The target was a protein-tyrosine-phosphatase from dinoflagellates (Dinophyceae), possibly one domain of a larger protein. Its binding site combined helical surfaces with neighbouring loops, mixing acidic and polar side chains with hydrophobic patches.

Target sequence: MINELGGLSQPSLKASDTDWAIYLLNLAESLAKDVNELPPQPAMVAPGLFLGGLPEAQDVAALDSRRVDCVLNLAPAECGASSSRGLPRHFSTKDIEAQDSLDYDLFGQDVANAFAFIERGLGEGRATLVHCFAGRNRSATICAAWMVQRTRMPLVEAVKLLAEKRGLVLQNQTFLEGLVAMARDEDLLVA

Starting design, a 63-residue minibinder: NRENEELVHEFQSAFYRVAKEIAREVRKALGPGAASRVSIALQDARLEIVRAMRREGEKAARR

This is the structural model for those sequences.
């Protein structure tokens, strides 16, 4: 069954997680804003939650101007451990070693561990930067999961917002399958 | 158009299954860093192939 949106056919709710992941992969690519159309980086993607890559994690002045003082690093192997990168002492940091690989299960424990850190920061009135190396797959997946599970945003809407705020994101199909499964369990694939 | 998008979908489904297995085997042989770099290259290639398939479909629709 074909359900068109901007030239893409949205799957039925009964379609497999793989079919939904393929749809969302194409949707994210089609909606990605050019770099000259993006807001200043890092951009807020949910209340108290910012998305970026290594350049954004290193830009202390930009983080301070946005009152971001919690940093979640999903790529310590590529970026270096946050504790060894010389961040000012007012920053709270957490490293979670995750790989941007098609055989990696981000939804094992990484989402839960990331959420605990973000929730602790929010409980203290602090905003968090979620970053990986490129700021497009690992970190964007954690942000999308948060938007669905914590802000109750439909996954399709979360994908659109992330593409608008960050550009090309969510191009790891394995992570997208995990997001689809999570959103389906929450009855939040679509509005 | 519809027939071409069905072909693109079939390609992406099959590609993903193979690419996931390749990433798994690369991790075993060369470690997690290599698996990540190969996964990124595979997804870049997938996107370029899909774009080419869509251009070919557009050419055919103009006939």
């Amino acid at each position: 069954m074909i359900n068109e949106l901007g030239g893409l056919s949205q799957p039925s709710l009964k379609a497999s997680d793989t079919d939904w992941a393929i749809y969302l992969l194409n949707l994210a690519e089609s909606l990605a804003k050019d770099v000259n159309e993006l807001p200043p980086q890092p951009a807020m993607v949910a209340p108290g939650l910012f998305l970026g890559g290594l350049p954004e994690a290193q830009d202390v002045a930009a983080l301070d101007s946005r009152r971001v003082d919690c940093v979640l690093n999903l790529a310590p192997a590529e970026c270096g451990a946050s504790s060894s990168r010389g961040l000012p002492r007012h920053f709270s940091t957490k490293d979670i070693e995750a790989q941007d690989s098609l055989d990696y299960d981000l939804f094992g424990q990484d989402v839960a561990n990331a959420f605990a850190f973000i929730e602790r920061g929010l409980g203290e009135g602090r905003a968090t930067l979620v970053h990986c190396f490129a700021g497009r797959n690992r970190s964007a997946t954690i942000c999308a999961a948060w938007m669905v599970q914590r802000t109750r945003m439909p996954l399709v809407e979360a994908v659109k917002l992330l593409a608008e705020k960050r550009g090309l994101v969510l191009q790891n199909q394995t992570f997208l399958e995990g997001l689809v499964a999570m959103a389906r369990d929450e009855d939040l694939l679509v509005a | 158009n519809r027939e071409n998008e069905e072909l693109v979908h079939e390609f992406q489904s099959a590609f993903y299954r193979v690419a996931k297995e390749i990433a798994r085997e690369v991790r075993k042989a060369l470690g997690p860093g290599a698996a990540s770099r190969v996964s990124i290259a595979l997804q870049d290639a997938r996107l370029e192939i899909v774009r080419a398939m869509r251009r070919e479909g557009e050419k055919a629709a103009r006939r």

Binder helix 1 ran from target Asp19 and Ile22 past Gln173 and Glu177 to Asp103. Helix 2 returned along the target's Gln99 to Leu102 loop towards Leu25 and Glu29. All structures here were predicted, and every effect came from scoring a modelled interface rather than from experiment. Mutations were made in the binder, and each variant was compared with the baseline, the best design up to that point.

## Variant 1: position 35

Mutating alanine 35 to glutamine made predicted affinity fall sharply. This helix 2 alanine had only grazed target Ser101 and Asp103, and the variant could not be placed reliably. There may have been too little room beside the loop for a longer side chain.

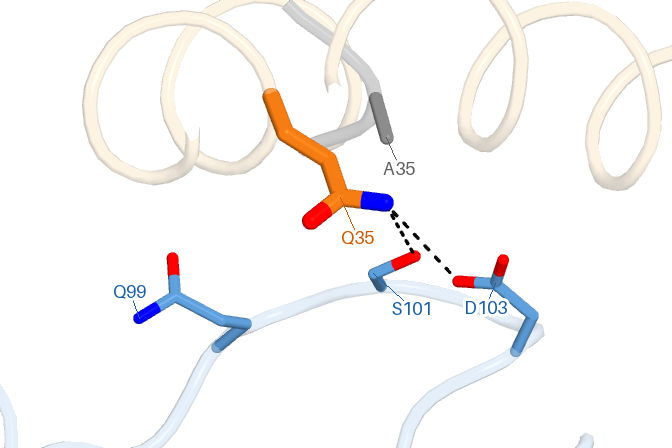
Alanine 35 to glutamine near Gln99, Ser101 and Asp103, with the old side chain gray, the new one orange and target residues blue. Throughout, dashed lines are the polar contacts of just the one model drawn; the text counts only contacts that most of the models share.

## Variant 2: positions 23 and 43

With alanine 23 to asparagine and glutamine 43 to lysine, the design scored far below the baseline. Ala23 had rested against target Asp103, while Gln43 touched target Leu102 and hydrogen-bonded to the Gln171 backbone. No dependable binding arrangement emerged, and either mutation could have been responsible.

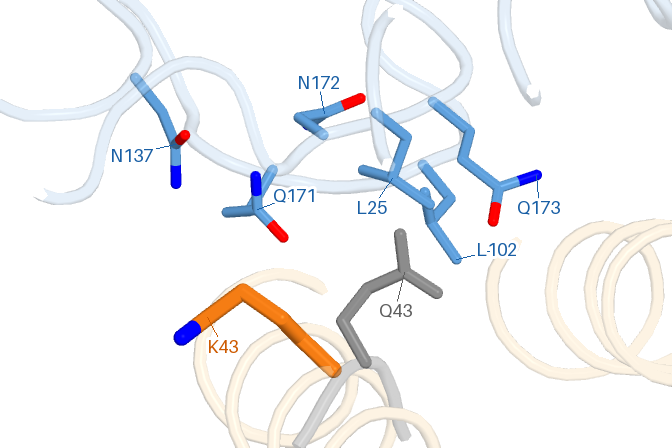
Glutamine 43 to lysine among target Leu102, Asn137, Gln171 and Asn172.

## Variant 3: position 23

Alanine 23 to lysine, alone, sent computed binding steeply down. A positive charge beside target Asp103 might have seemed attractive, but the model found no convincing placement. Like the asparagine result, this suggested that the close fit on helix 1 required a small residue.

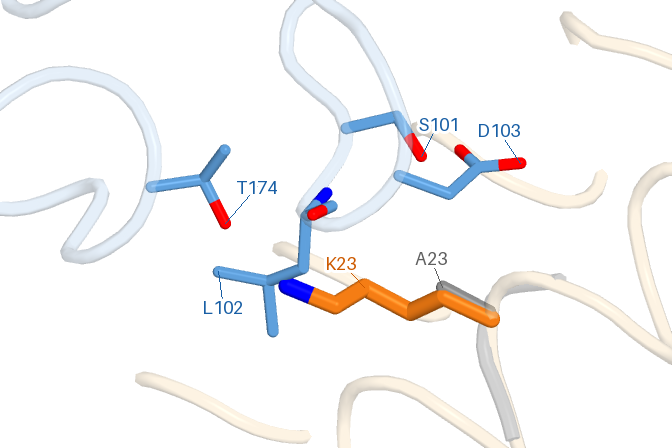
Alanine 23 to lysine, overlaid on the earlier pose, near target Leu102 and Asp103.

## Variant 4: position 13

The modelled interface improved when serine 13 was changed to arginine. The short helix 1 serine had hardly reached target Thr18 and Ile22. Arginine formed a salt bridge with target Asp19 and lay against Ile22, so its charged tip and long aliphatic stem probably both helped. This became the baseline.

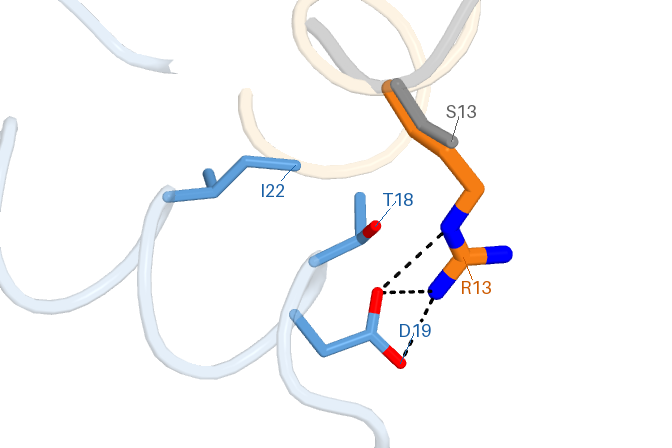
Serine 13 to arginine beside target Thr18, Asp19 and Ile22.

## Variant 5: positions 9, 16 and 36

Histidine 9 to phenylalanine, tyrosine 16 to phenylalanine and serine 36 to glutamine together raised predicted affinity. Phe9 gave up histidine's hydrogen bond to target Asp19 but added packing on Leu8 and Tyr23. Phe16, lacking the hydroxyl, lost hydrogen bonds to target Thr174 and Glu177 and settled against Leu25, Leu102 and Gln173.

On helix 2, Gln36 kept serine's bond to the target Asp100 backbone, touched Gln99 and reached far enough to hydrogen-bond with Glu78. The credit could not be divided, and all three mutations were carried forward.

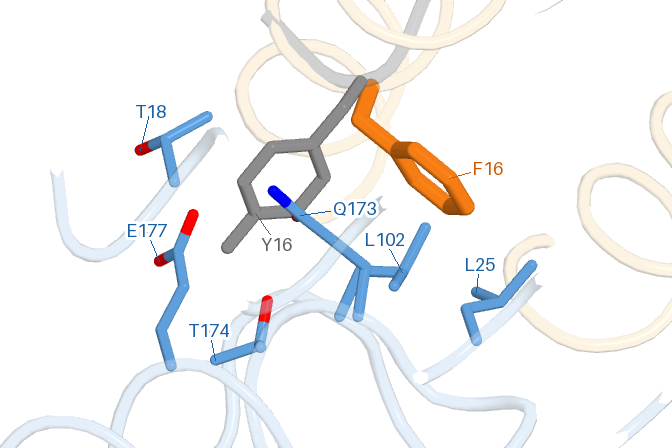
Tyrosine 16 to phenylalanine among target Leu25, Leu102, Gln173, Thr174 and Glu177.

## Variant 6: position 2

Arginine 2 to phenylalanine left computed binding essentially unchanged. At the start of helix 1, contact with target Met1 gave way to contact with Gly7, while binder Phe9 lost touch with target Leu8. One peripheral contact had apparently replaced another, and the baseline stood.

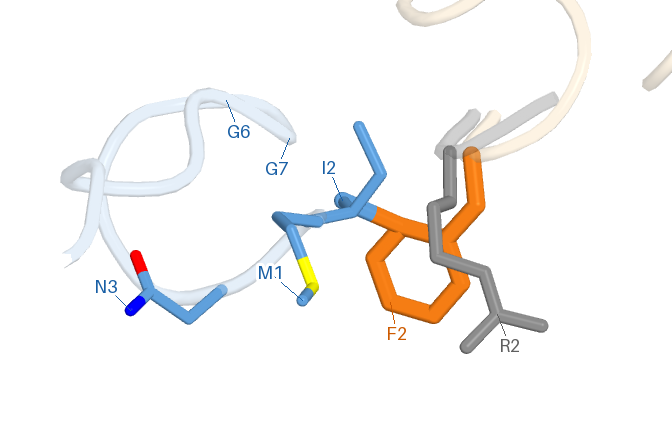
Arginine 2 to phenylalanine near target Met1, Gly6 and Gly7.

## Variant 7: positions 16, 36 and 46

Combining phenylalanine 16 to tyrosine, glutamine 36 to histidine and arginine 46 to tyrosine made the modelled interface deteriorate. Tyr16 regained hydrogen bonds to target Thr174 and Glu177 but left Leu25 and Leu102. His36 preserved the bonds to target Glu78 and Asp100, and Tyr46 bonded to target Gln173 instead of Gln171. Extra hydrogen bonds did not ensure a better result, and the contacts singled out no cause.

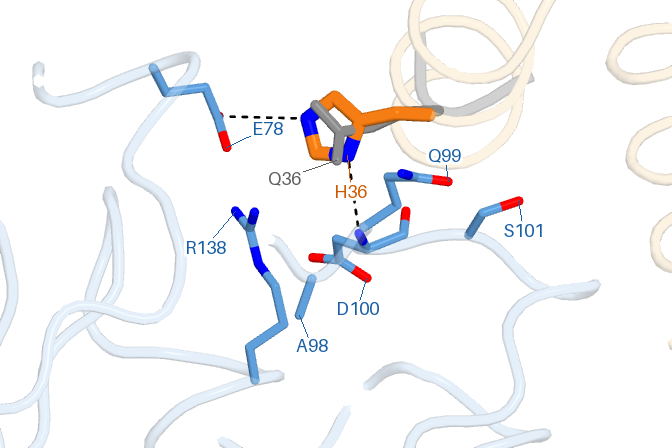
Glutamine 36 to histidine near target Glu78, Gln99 and Asp100.

## Variant 8: positions 16 and 20

A variant carrying phenylalanine 16 to leucine and lysine 20 to arginine scored level with the baseline. The smaller Leu16 touched only target Gln173. Arg20, a helical turn away, kept lysine's links to target Gln173 and Glu177 and added Leu102 packing and a Thr174 hydrogen bond, perhaps compensating for the missing ring. Neither mutation was kept.

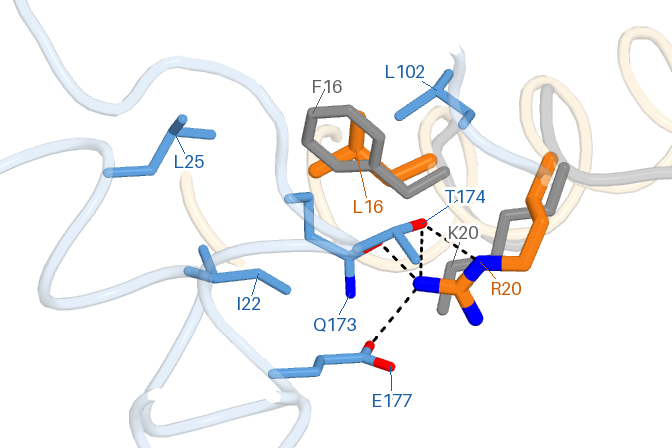
Lysine 20 to arginine and phenylalanine 16 to leucine near target Leu102, Gln173, Thr174 and Glu177.

## Variant 9: positions 12, 16 and 47

After glutamine 12 to glutamate, phenylalanine 16 to valine and leucine 47 to tryptophan, predicted affinity held steady. Glu12 retained glutamine's contact with target Ile22 and hydrogen bond to Asn26. Val16 shifted towards target Thr18 and Ile22, and Trp47, like leucine, only brushed target Glu29. A ring at position 16 thus seemed dispensable in this combination, but the baseline remained.

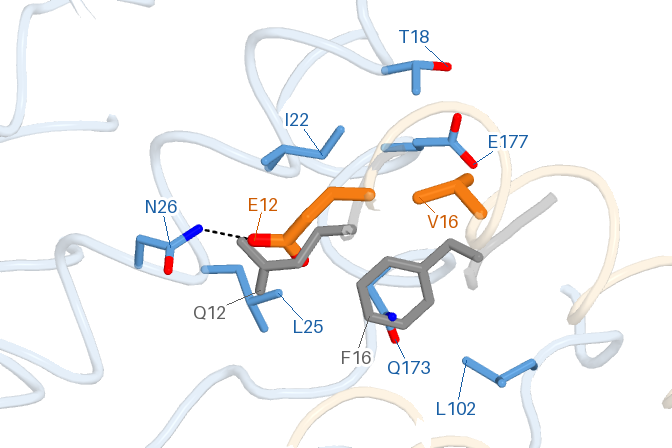
Phenylalanine 16 to valine and glutamine 12 to glutamate near target Thr18, Ile22, Asn26 and Gln173.

## Variant 10: positions 9 and 50

Computed binding went up with phenylalanine 9 to glutamate and valine 50 to alanine. Glu9 kept only target Ile22 from the ring's broad footprint, and position 50 had no lasting target contact in either form. Elsewhere, binder Gln43 gained a hydrogen bond to target Asp100 and packing on Asn172, and binder Arg2 reached target Ser9.

The mutated residues' own contacts did not explain the gain, which may have reflected a small repositioning of the helices. Both mutations entered the baseline.

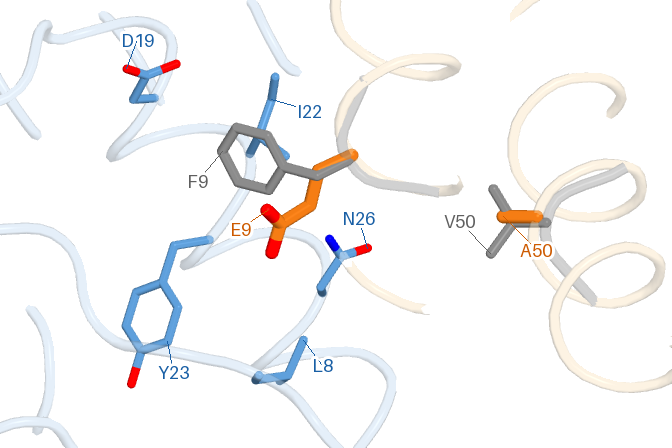
Phenylalanine 9 to glutamate and valine 50 to alanine, with target Leu8, Asp19, Ile22 and Tyr23.

## Variant 11: positions 16, 20 and 40

Phenylalanine 16 to lysine, lysine 20 to isoleucine and isoleucine 40 to histidine lowered predicted affinity. Lys16 formed a salt bridge with target Glu177 but left Leu102, which Ile20 now touched. His40 hydrogen-bonded to target Asp100, while binder Gln43 lost its bond to that residue. The new polar contacts may merely have displaced useful ones.

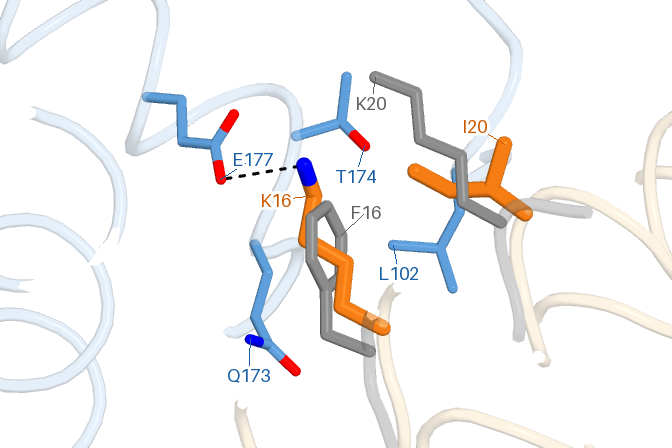
Phenylalanine 16 to lysine and lysine 20 to isoleucine near target Leu102, Gln173 and Glu177.

## Variant 12: positions 13 and 51

The modelled interface deteriorated greatly with arginine 13 to methionine and arginine 51 to histidine. The arginines had formed salt bridges from helix 1 to target Asp19 and from helix 2 to target Glu29. Neither replacement offered a dependable positive charge, which plausibly explained why no reliable complex was predicted, though their effects were not separated.

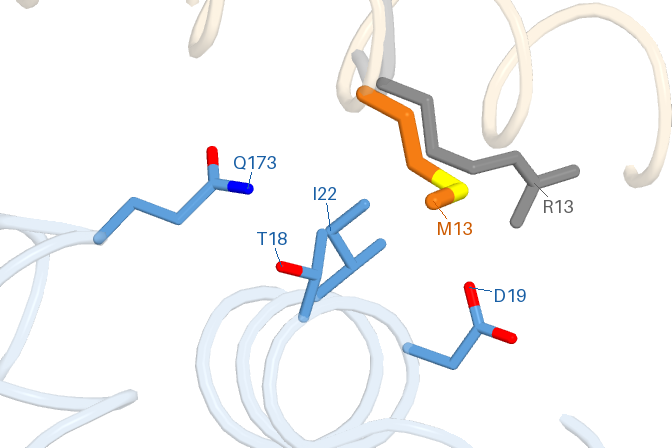
Arginine 13 to methionine, overlaid on the earlier pose, near target Asp19 and Ile22.

## Variant 13: positions 2, 19 and 40

Arginine 2 to glutamate, alanine 19 to leucine and isoleucine 40 to phenylalanine scored far below the baseline. Glu2 lost arginine's hydrogen bond to the target Gly7 backbone and its Ser9 contact, and neither larger hydrophobic residue gained firm packing. Binder Phe16, Gln36 and Gln43 lost contacts with target Leu102, Gln99 and Asp100, respectively. The added bulk may have unseated the binder from this loop.

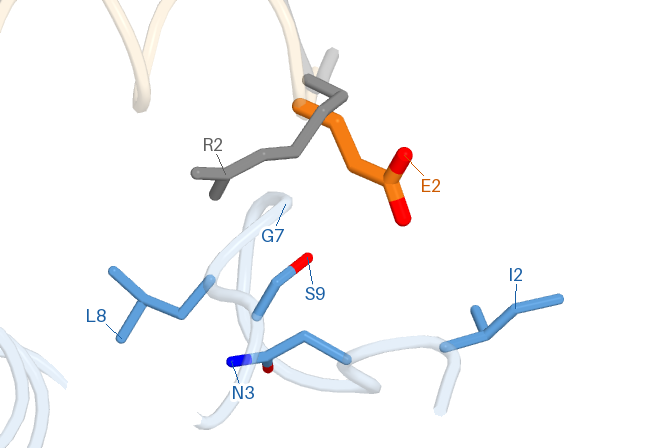
Arginine 2 to glutamate near target Gly7, Leu8 and Ser9.

## Variant 14: position 39

Serine 39 to alanine brought computed binding down. Alanine still touched target Ser101, but without a hydroxyl it lost the hydrogen bond to the Leu102 backbone. Binder Gln43 also moved from target Asp100 and Asn172 to the Gln171 backbone. This lone mutation suggested that the serine helped position helix 2 along the loop.

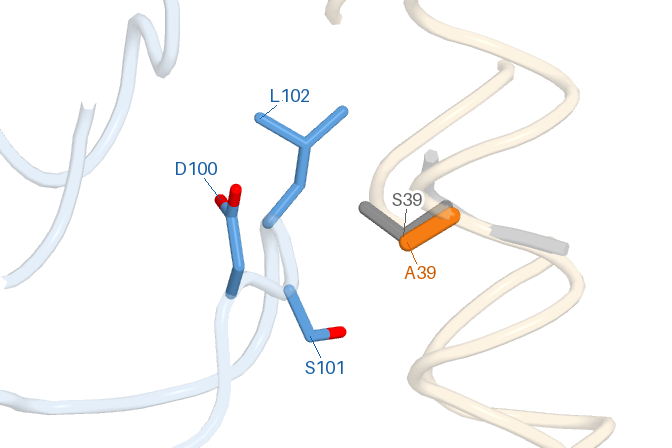
Serine 39 to alanine beside target Asp100, Ser101 and Leu102.

## Variant 15: positions 2, 12 and 20

Predicted affinity fell steeply with arginine 2 to lysine, glutamine 12 to aspartate and lysine 20 to arginine. Arg2 had hydrogen-bonded to the target Gly7 backbone and Gln12 to target Asn26, and the shorter replacements may have lacked the reach. Arg20 had been tolerated in variant 8, but without a trustworthy structure the cause remained open.

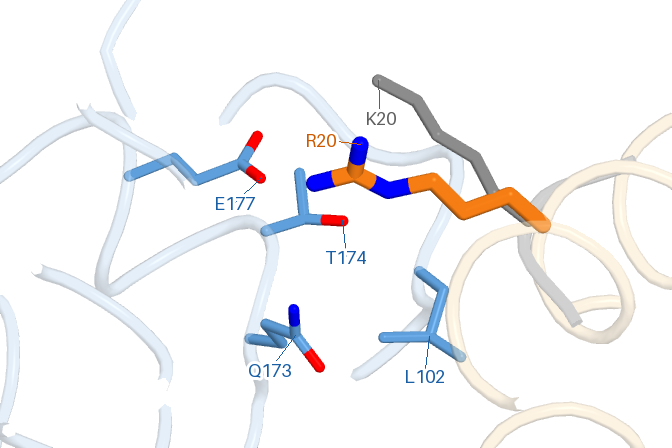
Lysine 20 to arginine, overlaid on the earlier pose, near target Leu102, Thr174 and Glu177.

## Variant 16: positions 1, 27 and 46

Asparagine 1 to tyrosine, arginine 27 to glutamate and arginine 46 to glutamate cut computed binding severely. Asn1 had been marginal, but Arg27 had bonded to target Gln99 and Asp103, and Arg46 to target Gln171. The variant's placement was uncertain. Reversing these charges probably introduced repulsion, especially opposite Asp103.

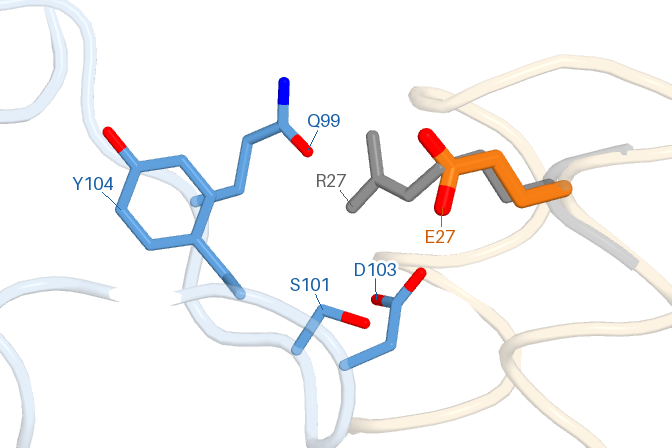
Arginine 27 to glutamate, overlaid on the earlier pose, near target Gln99 and Asp103.

## Variant 17: positions 35 and 39

With alanine 35 to methionine and serine 39 to alanine, the modelled interface deteriorated drastically. No credible arrangement was found. Removing the hydroxyl that bonded to target Leu102 had cost less on its own, so methionine probably added crowding near target Ser101 and Asp103, as suspected for glutamine in variant 1.

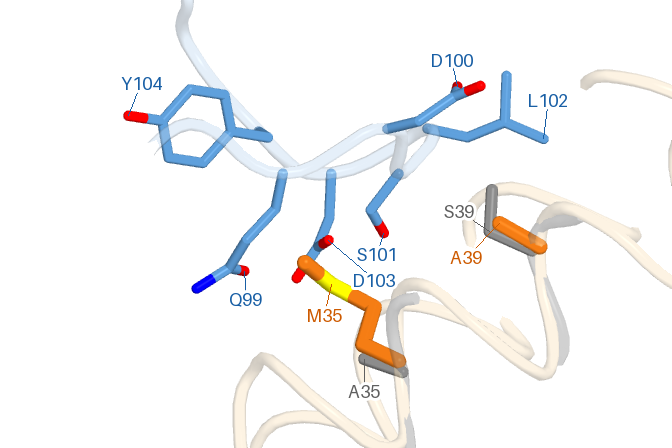
Serine 39 to alanine and alanine 35 to methionine, overlaid on the earlier pose, along target Gln99 to Tyr104.

## Variant 18: position 20

Lysine 20 to glutamate caused a large fall in predicted affinity. In this baseline the lysine only skimmed target Leu102, Asp103 and Thr174, yet the variant could not be positioned with confidence. Repulsion from target Asp103 and Glu177 was a likely reason, since charges act beyond direct contact.

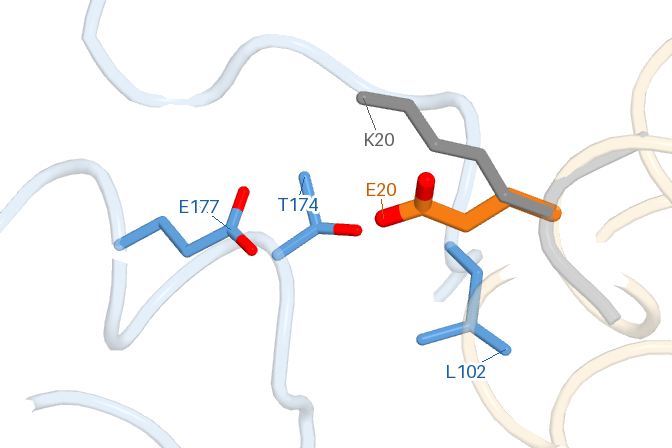
Lysine 20 to glutamate, overlaid on the earlier pose, near target Leu102, Thr174 and Glu177.

## The resulting design

Variant 10 was the best overall, scoring far above the start with a confidently predicted interface. It carried histidine 9 to glutamate, serine 13 to arginine, tyrosine 16 to phenylalanine, serine 36 to glutamine and valine 50 to alanine.

Final sequence: NRENEELVEEFQRAFFRVAKEIAREVRKALGPGAAQRVSIALQDARLEIARAMRREGEKAARR

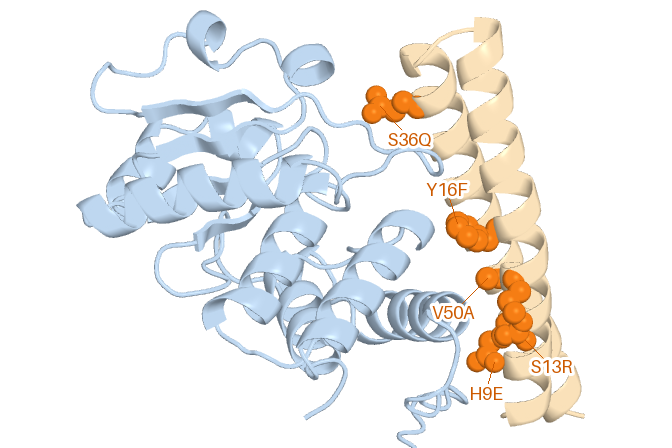
The final complex, with the target pale blue, the binder pale orange and side chains differing from the start as orange spheres.

## What the target wanted

The predictions favored positive binder residues facing the target's acids: Arg13 at Asp19, Arg27 at Asp103, and Arg51 and Arg54 at Glu29. Of these, only Arg13 was tested alone.

They also favored hydrogen-bonding side chains along the target loops. Binder Gln36 reached Glu78, Arg138 and Asp100, Ser39 held the Leu102 backbone, Gln43 joined Asp100 and Asn137, and Arg46 met Gln171. Position 16, beside target Leu102 and Gln173, appeared to suit a nonpolar residue, while position 9 did not need a ring.

The clearest things to avoid, on these predictions, were enlarging binder Ala23 or Ala35, removing the Ser39 hydroxyl, and placing negative charge at position 20 or, less certainly, at positions 27 and 46.